The binder covers two neighboring parts of its target, a TIGR01244 family sulfur transferase from Allosphingosinicella sp. One is a loop whose backbone is open to hydrogen bonding. The other is a helical patch of aromatic and aliphatic side chains, edged by polar and positively charged ones.

Target sequence: MVFFRELDPQVLVADAPMRGPDMAAAAARGVTLAINNRPDHEETGQWNSLDLEEAARAAGMDYVHIPVSKEFSEDKVAALTEALLKAEGRVLMFCASGTRSTYLWALAQAKAGESPEALDRSAKRAGYSLGPLMNWLRRAGAAPE

Starting sequence of the 63-residue minibinder: QSPESIRAFIENIKLFVPGPNGSIVLVELDEEEKEELYRRVEEAGGNLSEEEVLELAKEVVLA

Predicted starting complex, target first:
Amino acid sequence: MVFFRELDPQVLVADAPMRGPDMAAAAARGVTLAINNRPDHEETGQWNSLDLEEAARAAGMDYVHIPVSKEFSEDKVAALTEALLKAEGRVLMFCASGTRSTYLWALAQAKAGESPEALDRSAKRAGYSLGPLMNWLRRAGAAPE
Amino acid sequence: QSPESIRAFIENIKLFVPGPNGSIVLVELDEEEKEELYRRVEEAGGNLSEEEVLELAKEVVLA
């Protein structure tokens, strides 16, 4: 069973893998954009991006696939930032456990000027720790060396 | 931080390191690296913050 955790007033994160039927529950929470952060083919029985997109649109939501695995690149952060700026309602981000989605969210928000400590407090309220990322967030928008 | 809390933290520890083209890469420790991290935490007296354990983990990965 998937639960939607609030990272901030705009952004929810799913705490488990999303399936097509879960999209109606997201729409009921005011979600207008689903952002899939999970690469296809990570797990047997996983819903692929194409089928999740169809389900999201059938539930009345827009859909974007911004897959992250191990590498968190600046273009992924920029794609998320653009998606959040364009969204007219709430946004649901998801991957396998929500952890990668939360990391990407934190990187985008720190680059936009949010305090790393405030982001960690918000993530912890949602059940996620930004500990591994804190030094990068403090380096003025998570610019890697 | 209890010894049990630190052990749970180490078991699931994750790090970010520099990657190509200005990216950062999520890295996990293998079993040998976790055992080494346990040893270093024990040598430090076992009363470390999560941030201090992450710094030790970085040294273990780079060693």

The binder's second strand runs along the target loop, with Ile24 and Leu26 bonding backbone to backbone with target Phe72 and Lys70. Phe16, on the binder's first strand, lies against the helical patch, while its third helix meets target Pro132, Asn135 and Arg138. Throughout, residues numbered 70 and above belong to the target.

Every structure and binding outcome here comes from computational prediction, not measurement. Each step mutates the best design so far, called the parent, and is compared with it.

## Step 1: S23K

Is S23K expected to increase the affinity of the binder for the target?

Prediction: No; a decrease is expected. On the second strand, Ser23 hydrogen-bonds to target Glu71 and rests against it and Ser73. Lysine turns that bond into a salt bridge, and Ile24 gains packing against Phe72, but Pro20 and Val25 lose theirs against Glu71. Those losses may outweigh the new charge pair. Serine stays.

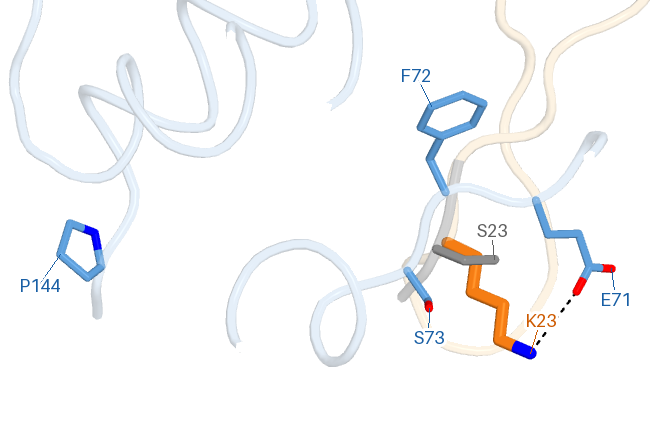
S23K, with the old side chain in gray, the new one in orange, and target Glu71, Phe72, Ser73 and Pro144 in blue. Dashes in these pictures mark polar contacts in a single prediction; the discussion ignores those that don't recur across predictions.

## Step 2: L54Y

Is predicted binding lost with L54Y?

Prediction: No, it's gained. Leu54, on the third helix, touches target Pro132, while tyrosine reaches Gly131 as well. Glycine and proline offer a surface with little protruding from it, which a broad, flat ring plausibly covers better. L54Y joins the parent.

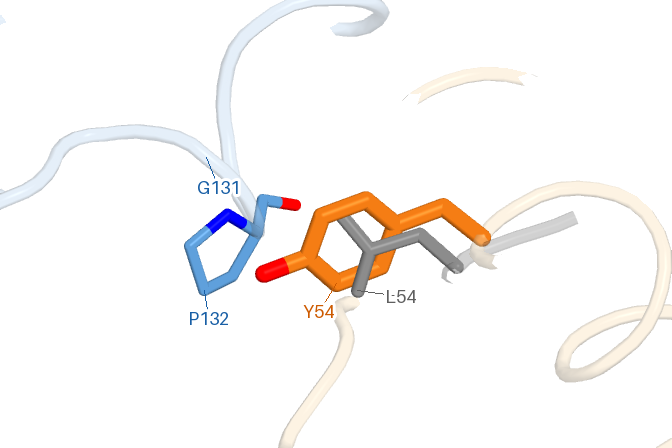
L54Y beside target Gly131 and Pro132.

## Step 3: I24L

Is the I24L variant modelled as a stronger binder than the parent?

Prediction: No, about equivalent. Leucine keeps the backbone bond to target Phe72 and the contact with Trp136, but gives up Leu107. Elsewhere, binder Glu51 gains contact with Asn135. These equally sized hydrocarbon side chains appear interchangeable here, and the parent keeps Ile24.

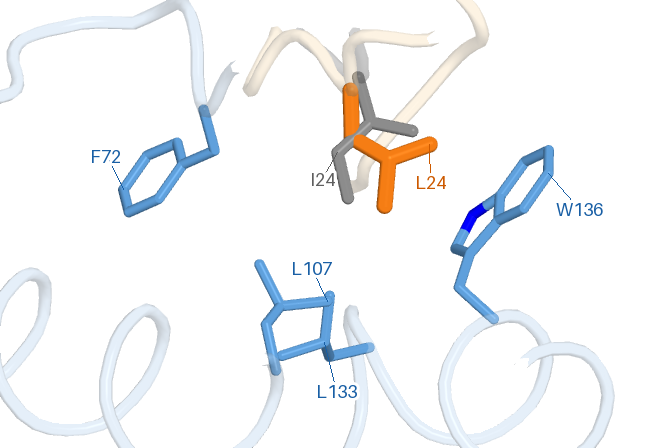
I24L among target Phe72, Leu107, Leu133 and Trp136.

## Step 4: K14S+P20K+I24Y

How does K14S+P20K+I24Y look for binding?

Prediction: Poor; modelled binding deteriorates. Loop position 14 only grazes target Pro132 with either residue. On the first strand, Pro20 rests against Glu71, whereas lysine hardly reaches it. Tyr24 keeps isoleucine's contacts and adds Pro144, and Phe16 gains a backbone bond to Pro132. Losing the rigid proline or enlarging position 24 could be responsible, but neither is isolated. The parent stands.

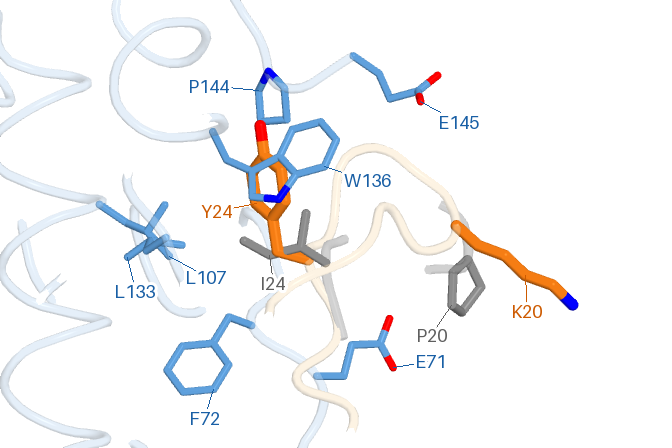
I24Y and P20K, with target residues including Glu71, Phe72, Leu107, Trp136 and Pro144.

## Step 5: F16M

Can you tell whether binding to the target gets worse or better with F16M?

Prediction: Worse, most likely. Phe16 nestles among target Phe72, Tyr103, Pro132, Leu133 and Trp136, with a backbone hydrogen bond to Trp136. Methionine retains all of these, and Leu26 gains packing against Lys70. The partners alone do not explain the decline, but a flexible chain may fill this aromatic-lined pocket less well than a rigid ring. Phe16 stays.

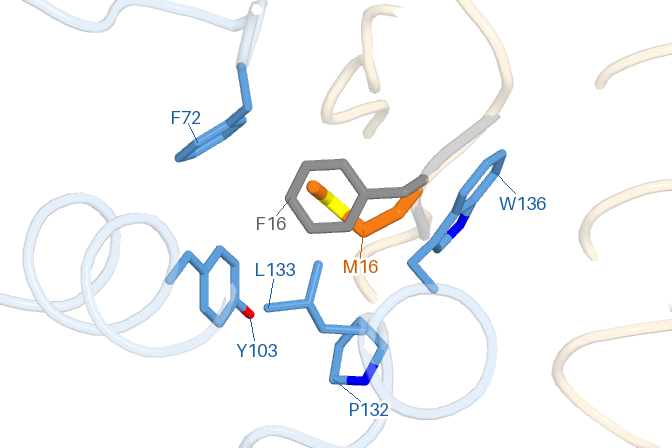
F16M among target Phe72, Tyr103, Pro132, Leu133 and Trp136.

## Step 6: F16M+I24F+E51R

Is F16M+I24F+E51R expected to raise affinity for the target?

Prediction: No; a large decrease is expected. Met16 now loses packing against target Phe72, Pro132 and Trp136, though it gains a backbone bond to Pro132. Phe24 keeps isoleucine's partners, while Pro20 loses Glu71. On the third helix, Glu51's salt bridge to Arg138 gives way to two positive charges side by side. Poorer packing and repulsion probably both contribute, in unknown shares. The set is dropped.

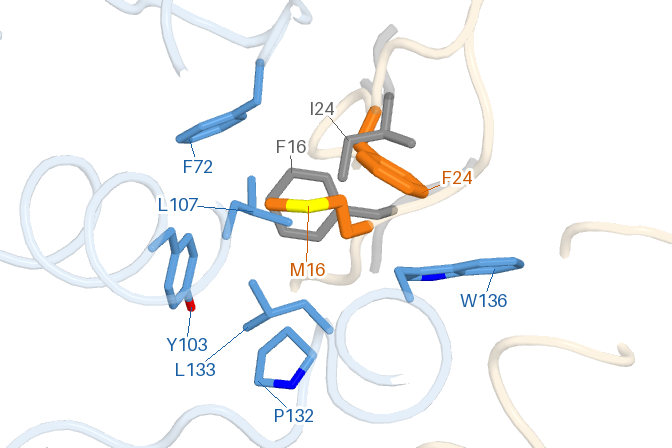
F16M and I24F with target Phe72, Tyr103, Leu107, Pro132, Leu133 and Trp136.

## Step 7: Y54H

Is predicted binding lost with Y54H?

Prediction: Yes, computed binding declines. Histidine touches target Gly131 and Pro132 just as tyrosine does, so no lost partner accounts for it. Its smaller, more polar ring may cover this surface less effectively. Tyr54 remains.

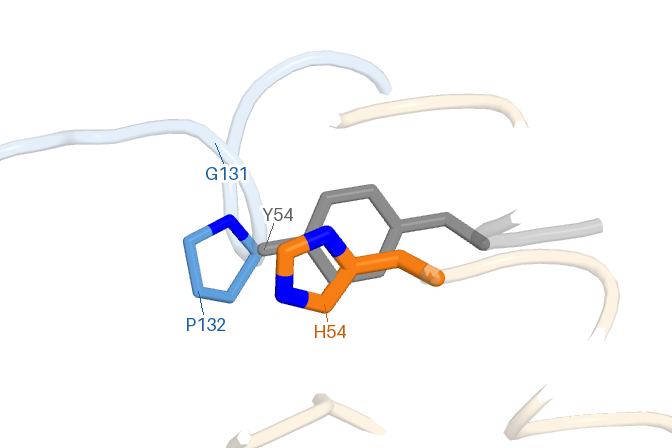
Y54H beside target Gly131 and Pro132.

## Step 8: L15V+I24L+E51D

Is the L15V+I24L+E51D variant predicted to be a stronger binder than the parent?

Prediction: Yes, stronger. On the first strand, Leu15 brushes target Pro132, while valine makes no lasting contact. Leu24 again keeps Phe72 and Trp136 and lets go of Leu107. The shorter Asp51 preserves the salt bridge to Arg138 and adds a backbone hydrogen bond to Asn135. Since I24L alone is neutral, that new bond is a tempting explanation, but L15V or the combination could also matter. All three mutations enter the parent.

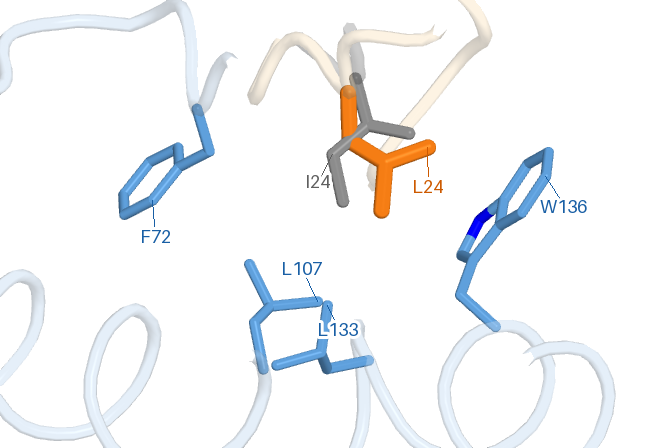
I24L with target Phe72, Leu107, Leu133 and Trp136.

## Step 9: S5A

How does S5A look for binding?

Prediction: Unremarkable, with computed binding essentially unchanged. Position 5 lies on the first helix, where neither serine nor alanine has a persistent target contact, which probably explains the indifference. Ser5 is retained.

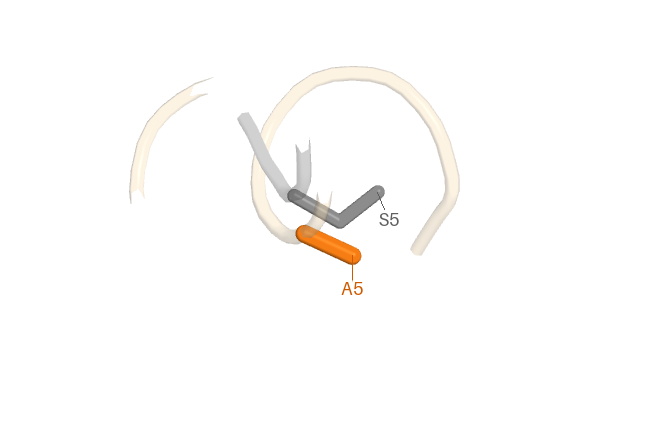
S5A, with no target residue near enough to be drawn.

## Step 10: R7K+N21K+E55D

Would you expect binding to get worse or better with R7K+N21K+E55D?

Prediction: Worse, most likely. Position 7, on the first helix, stays off the interface, and loop position 21 only skims target Glu74 either way. In this parent, Glu55 on the third helix hydrogen-bonds to Asn135 and forms a salt bridge with Arg139. Aspartate keeps only the hydrogen bond. Its shorter reach is a plausible cause, although the accompanying mutations cannot be excluded. None is kept.

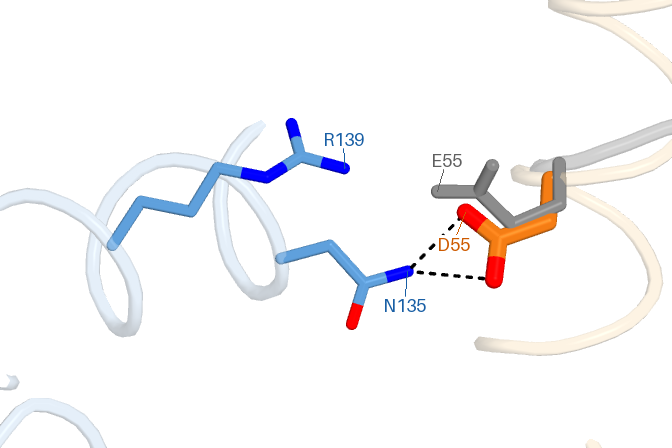
E55D with target Asn135 and Arg139.

## Step 11: F16N+L24Q+K58Y

Is F16N+L24Q+K58Y expected to increase affinity?

Prediction: No; a steep decrease is expected. In the parent, Phe16 fills its pocket, Leu24 leans on target Trp136, and Lys58 on the third helix touches Trp136 near the similarly charged Arg139. The variant cannot be placed reliably on the target, so its contacts are unknown. Replacing two hydrophobic side chains with polar amides may undo the interface core, but the effect of K58Y cannot be separated. The parent is unchanged.

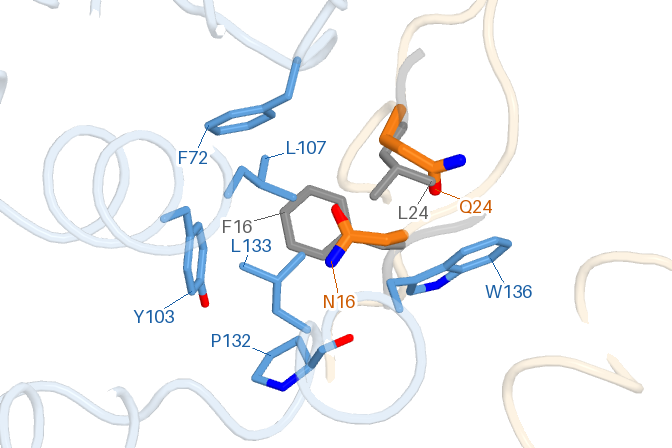
F16N and L24Q laid onto the parent's pose, with target Phe72, Tyr103, Leu107, Pro132, Leu133 and Trp136.

## Step 12: D51V

Is modelled binding lost with D51V?

Prediction: Yes, it declines. Valine finds a hydrophobic contact with target Met134, but forfeits aspartate's salt bridge to Arg138 and backbone bond to Asn135. This polar edge seems better served by an acid, so Asp51 stays.

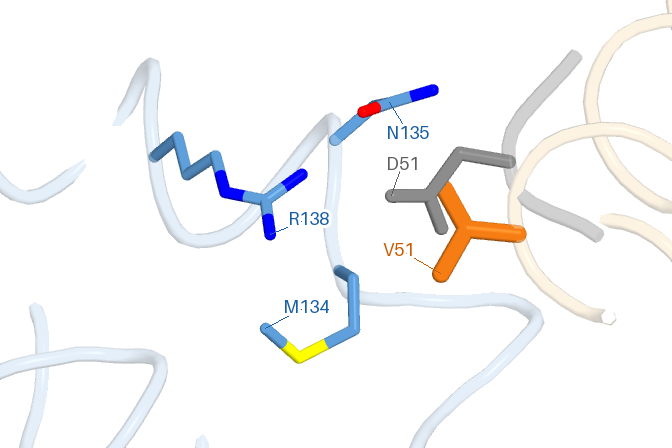
D51V with target Met134, Asn135 and Arg138.

## Step 13: V25N

Is the V25N variant expected to bind more strongly than the parent?

Prediction: No, more weakly. Val25, on the second strand, lies against target Lys70 and Glu71. Asparagine scarcely meets either, and Pro20 also loses its packing against Glu71. Valine favors strand geometry and can contact the hydrocarbon stems of charged residues, which may explain its advantage. It is retained.

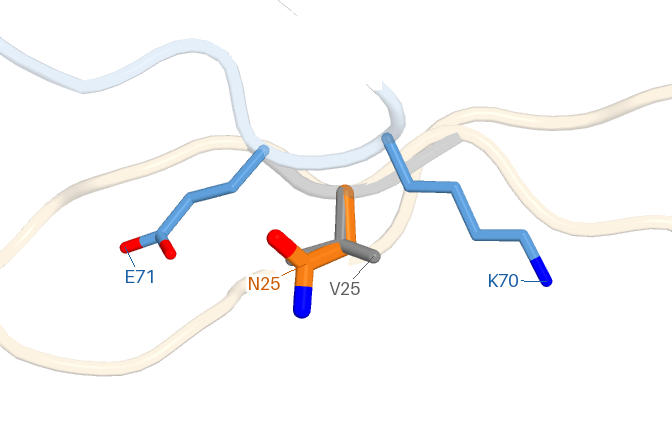
V25N beside target Lys70 and Glu71.

## Step 14: L24F

How does L24F look for binding?

Prediction: Poor; computed binding deteriorates. Phenylalanine keeps the backbone bond to target Phe72 and the contact with Trp136, and it regains Leu107. Isoleucine touches the same partners without a penalty, so the ring's bulk or shape may be the difficulty. An added contact need not mean a better fit. Leu24 remains.

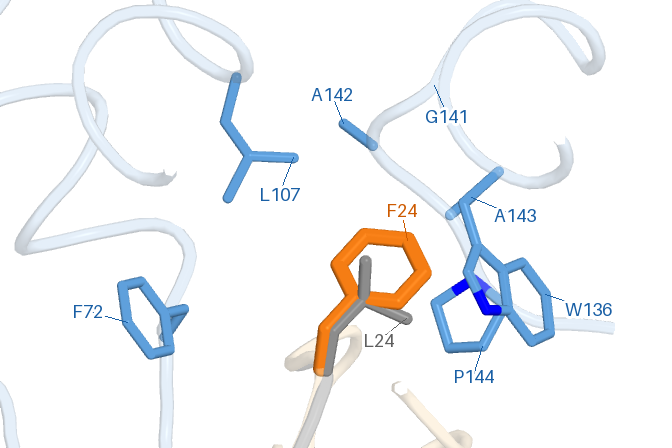
L24F with target Phe72, Leu107, Trp136 and the stretch from Gly141 to Pro144.

## Step 15: K14D

Can you tell whether binding gets worse or better with K14D?

Prediction: Most likely neither. This loop residue makes only glancing contact with target Pro132, whether lysine or aspartate. With no charged partner on the target, reversing its charge appears to matter little. The parent keeps Lys14.

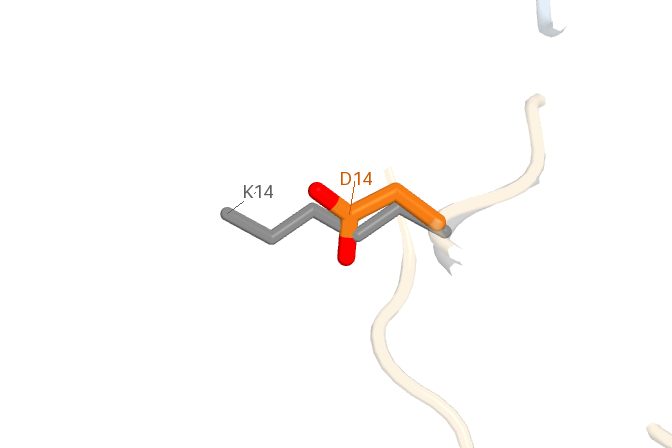
K14D, with no target residue close enough to be drawn.

## Step 16: F16H

Is F16H expected to increase the binder's affinity?

Prediction: No; a large decrease is expected. Phenylalanine contacts target Phe72, Tyr103, Pro132, Leu133 and Trp136, whereas the histidine variant has no dependable bound arrangement. A ring alone seems insufficient, and the pocket probably needs phenylalanine's size and nonpolar character too. Phe16 stays.

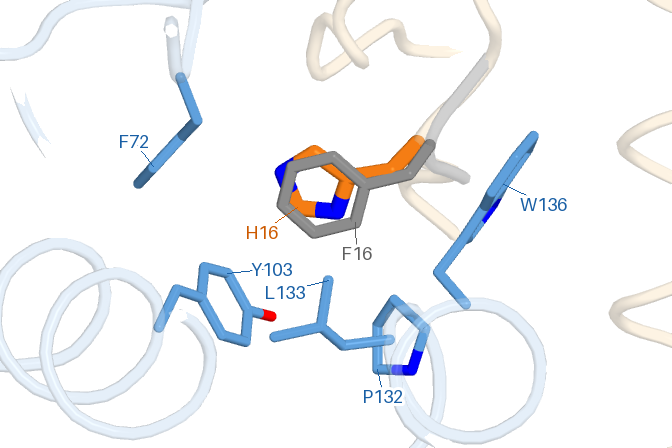
F16H laid onto the parent's pose, with target Phe72, Tyr103, Pro132, Leu133 and Trp136.

## Step 17: L26H

Is predicted binding lost with L26H?

Prediction: Yes, it declines sharply. Histidine preserves Leu26's backbone bond from the second strand to target Lys70 and adds contact with Tyr103, so the contacts do not explain the fall. One possibility is that a polar ring is costly to shield from water here. Leucine is kept.

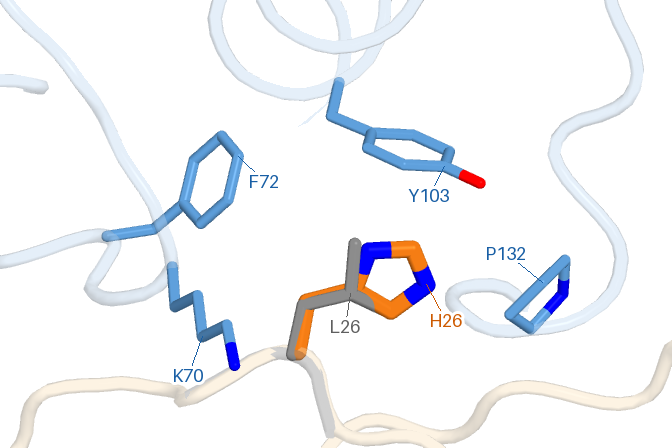
L26H with target Lys70, Phe72, Tyr103 and Pro132.

## Step 18: F16L

Is the F16L variant modelled as a stronger binder than the parent?

Prediction: No, far weaker. Leucine still presses against target Tyr103 and Leu133, but no longer against Phe72, Pro132 or Trp136. It keeps the backbone bond to Trp136 and adds one to Pro132, while Asp51 loses its bond to Asn135. Hydrophobicity apparently cannot substitute for the reach of the phenyl ring. The mutation is discarded.

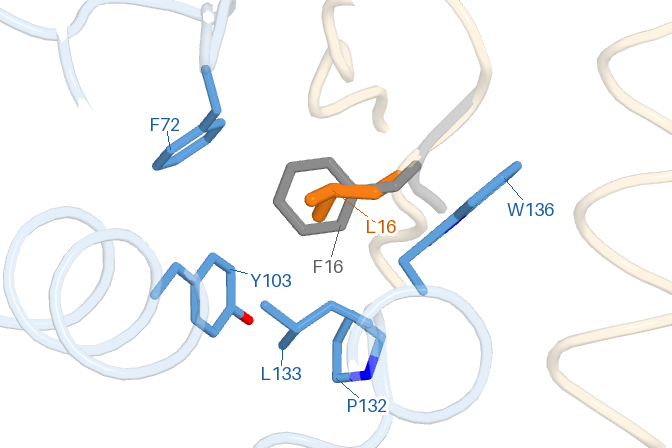
F16L among target Phe72, Tyr103, Pro132, Leu133 and Trp136.

## Step 19: Y54Q

How does Y54Q look for binding?

Prediction: Poor; modelled binding weakens. Glutamine still meets target Gly131 and Pro132. As with histidine, the partners are unchanged, suggesting that the breadth of tyrosine's aromatic face matters more than simply reaching them. Tyr54 stays.

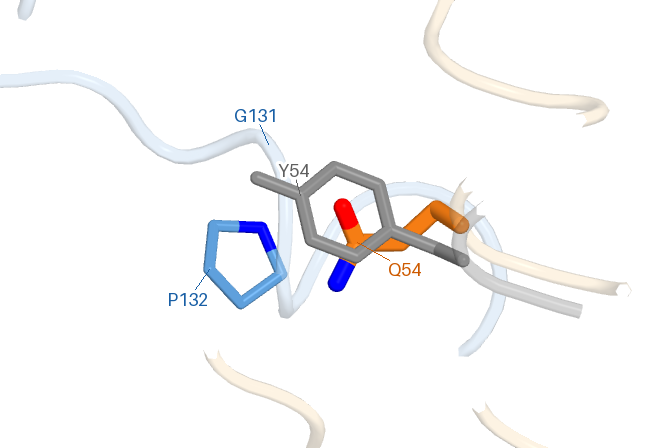
Y54Q beside target Gly131 and Pro132.

## The resulting design

The best design is the parent formed in step 8, carrying L15V+I24L+E51D+L54Y. It is predicted to bind far better than the starting design, and its interface is modelled with confidence.

Final sequence: QSPESIRAFIENIKVFVPGPNGSLVLVELDEEEKEELYRRVEEAGGNLSEDEVYELAKEVVLA

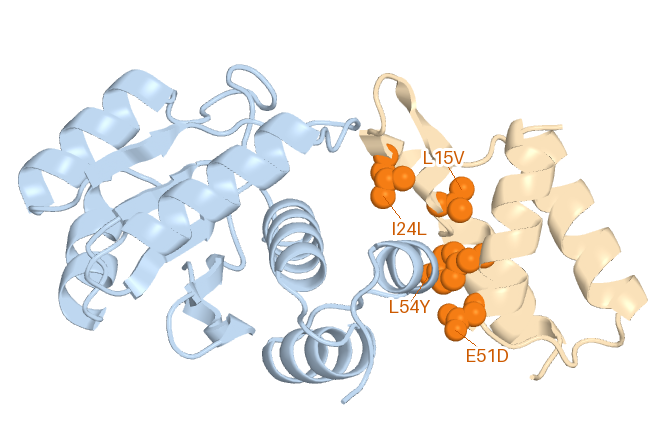
The final complex, with the target in pale blue, the binder in pale orange and the side chains that differ from the start as orange spheres.

## What this target wants

The predictions favor phenylalanine at binder position 16, in the pocket formed by target Phe72, Tyr103, Pro132, Leu133 and Trp136. Methionine does worse there, and leucine and histidine much worse.

Along the target loop, they favor a strand that bonds to the backbone of Lys70 and Phe72, with a small serine at 23, leucine or isoleucine at 24, valine at 25 and leucine at 26. They argue against lysine at 23, a bulky ring at 24, and the polar replacements tried at 25 and especially 26.

On the binder's third helix, they favor a broad tyrosine ring at 54 over target Gly131 and Pro132, and an acid at 51 facing Arg138. Less certainly, since the evidence comes from combined mutations, they favor glutamate's reach from 55 to Arg139 and discourage a positive charge at 51. Binder positions 5 and 14 tolerate the changes tried. Overall, the preferred binder pairs its backbone with the loop, fits nonpolar side chains closely to the helical patch, and meets the arginines at its edge with acids.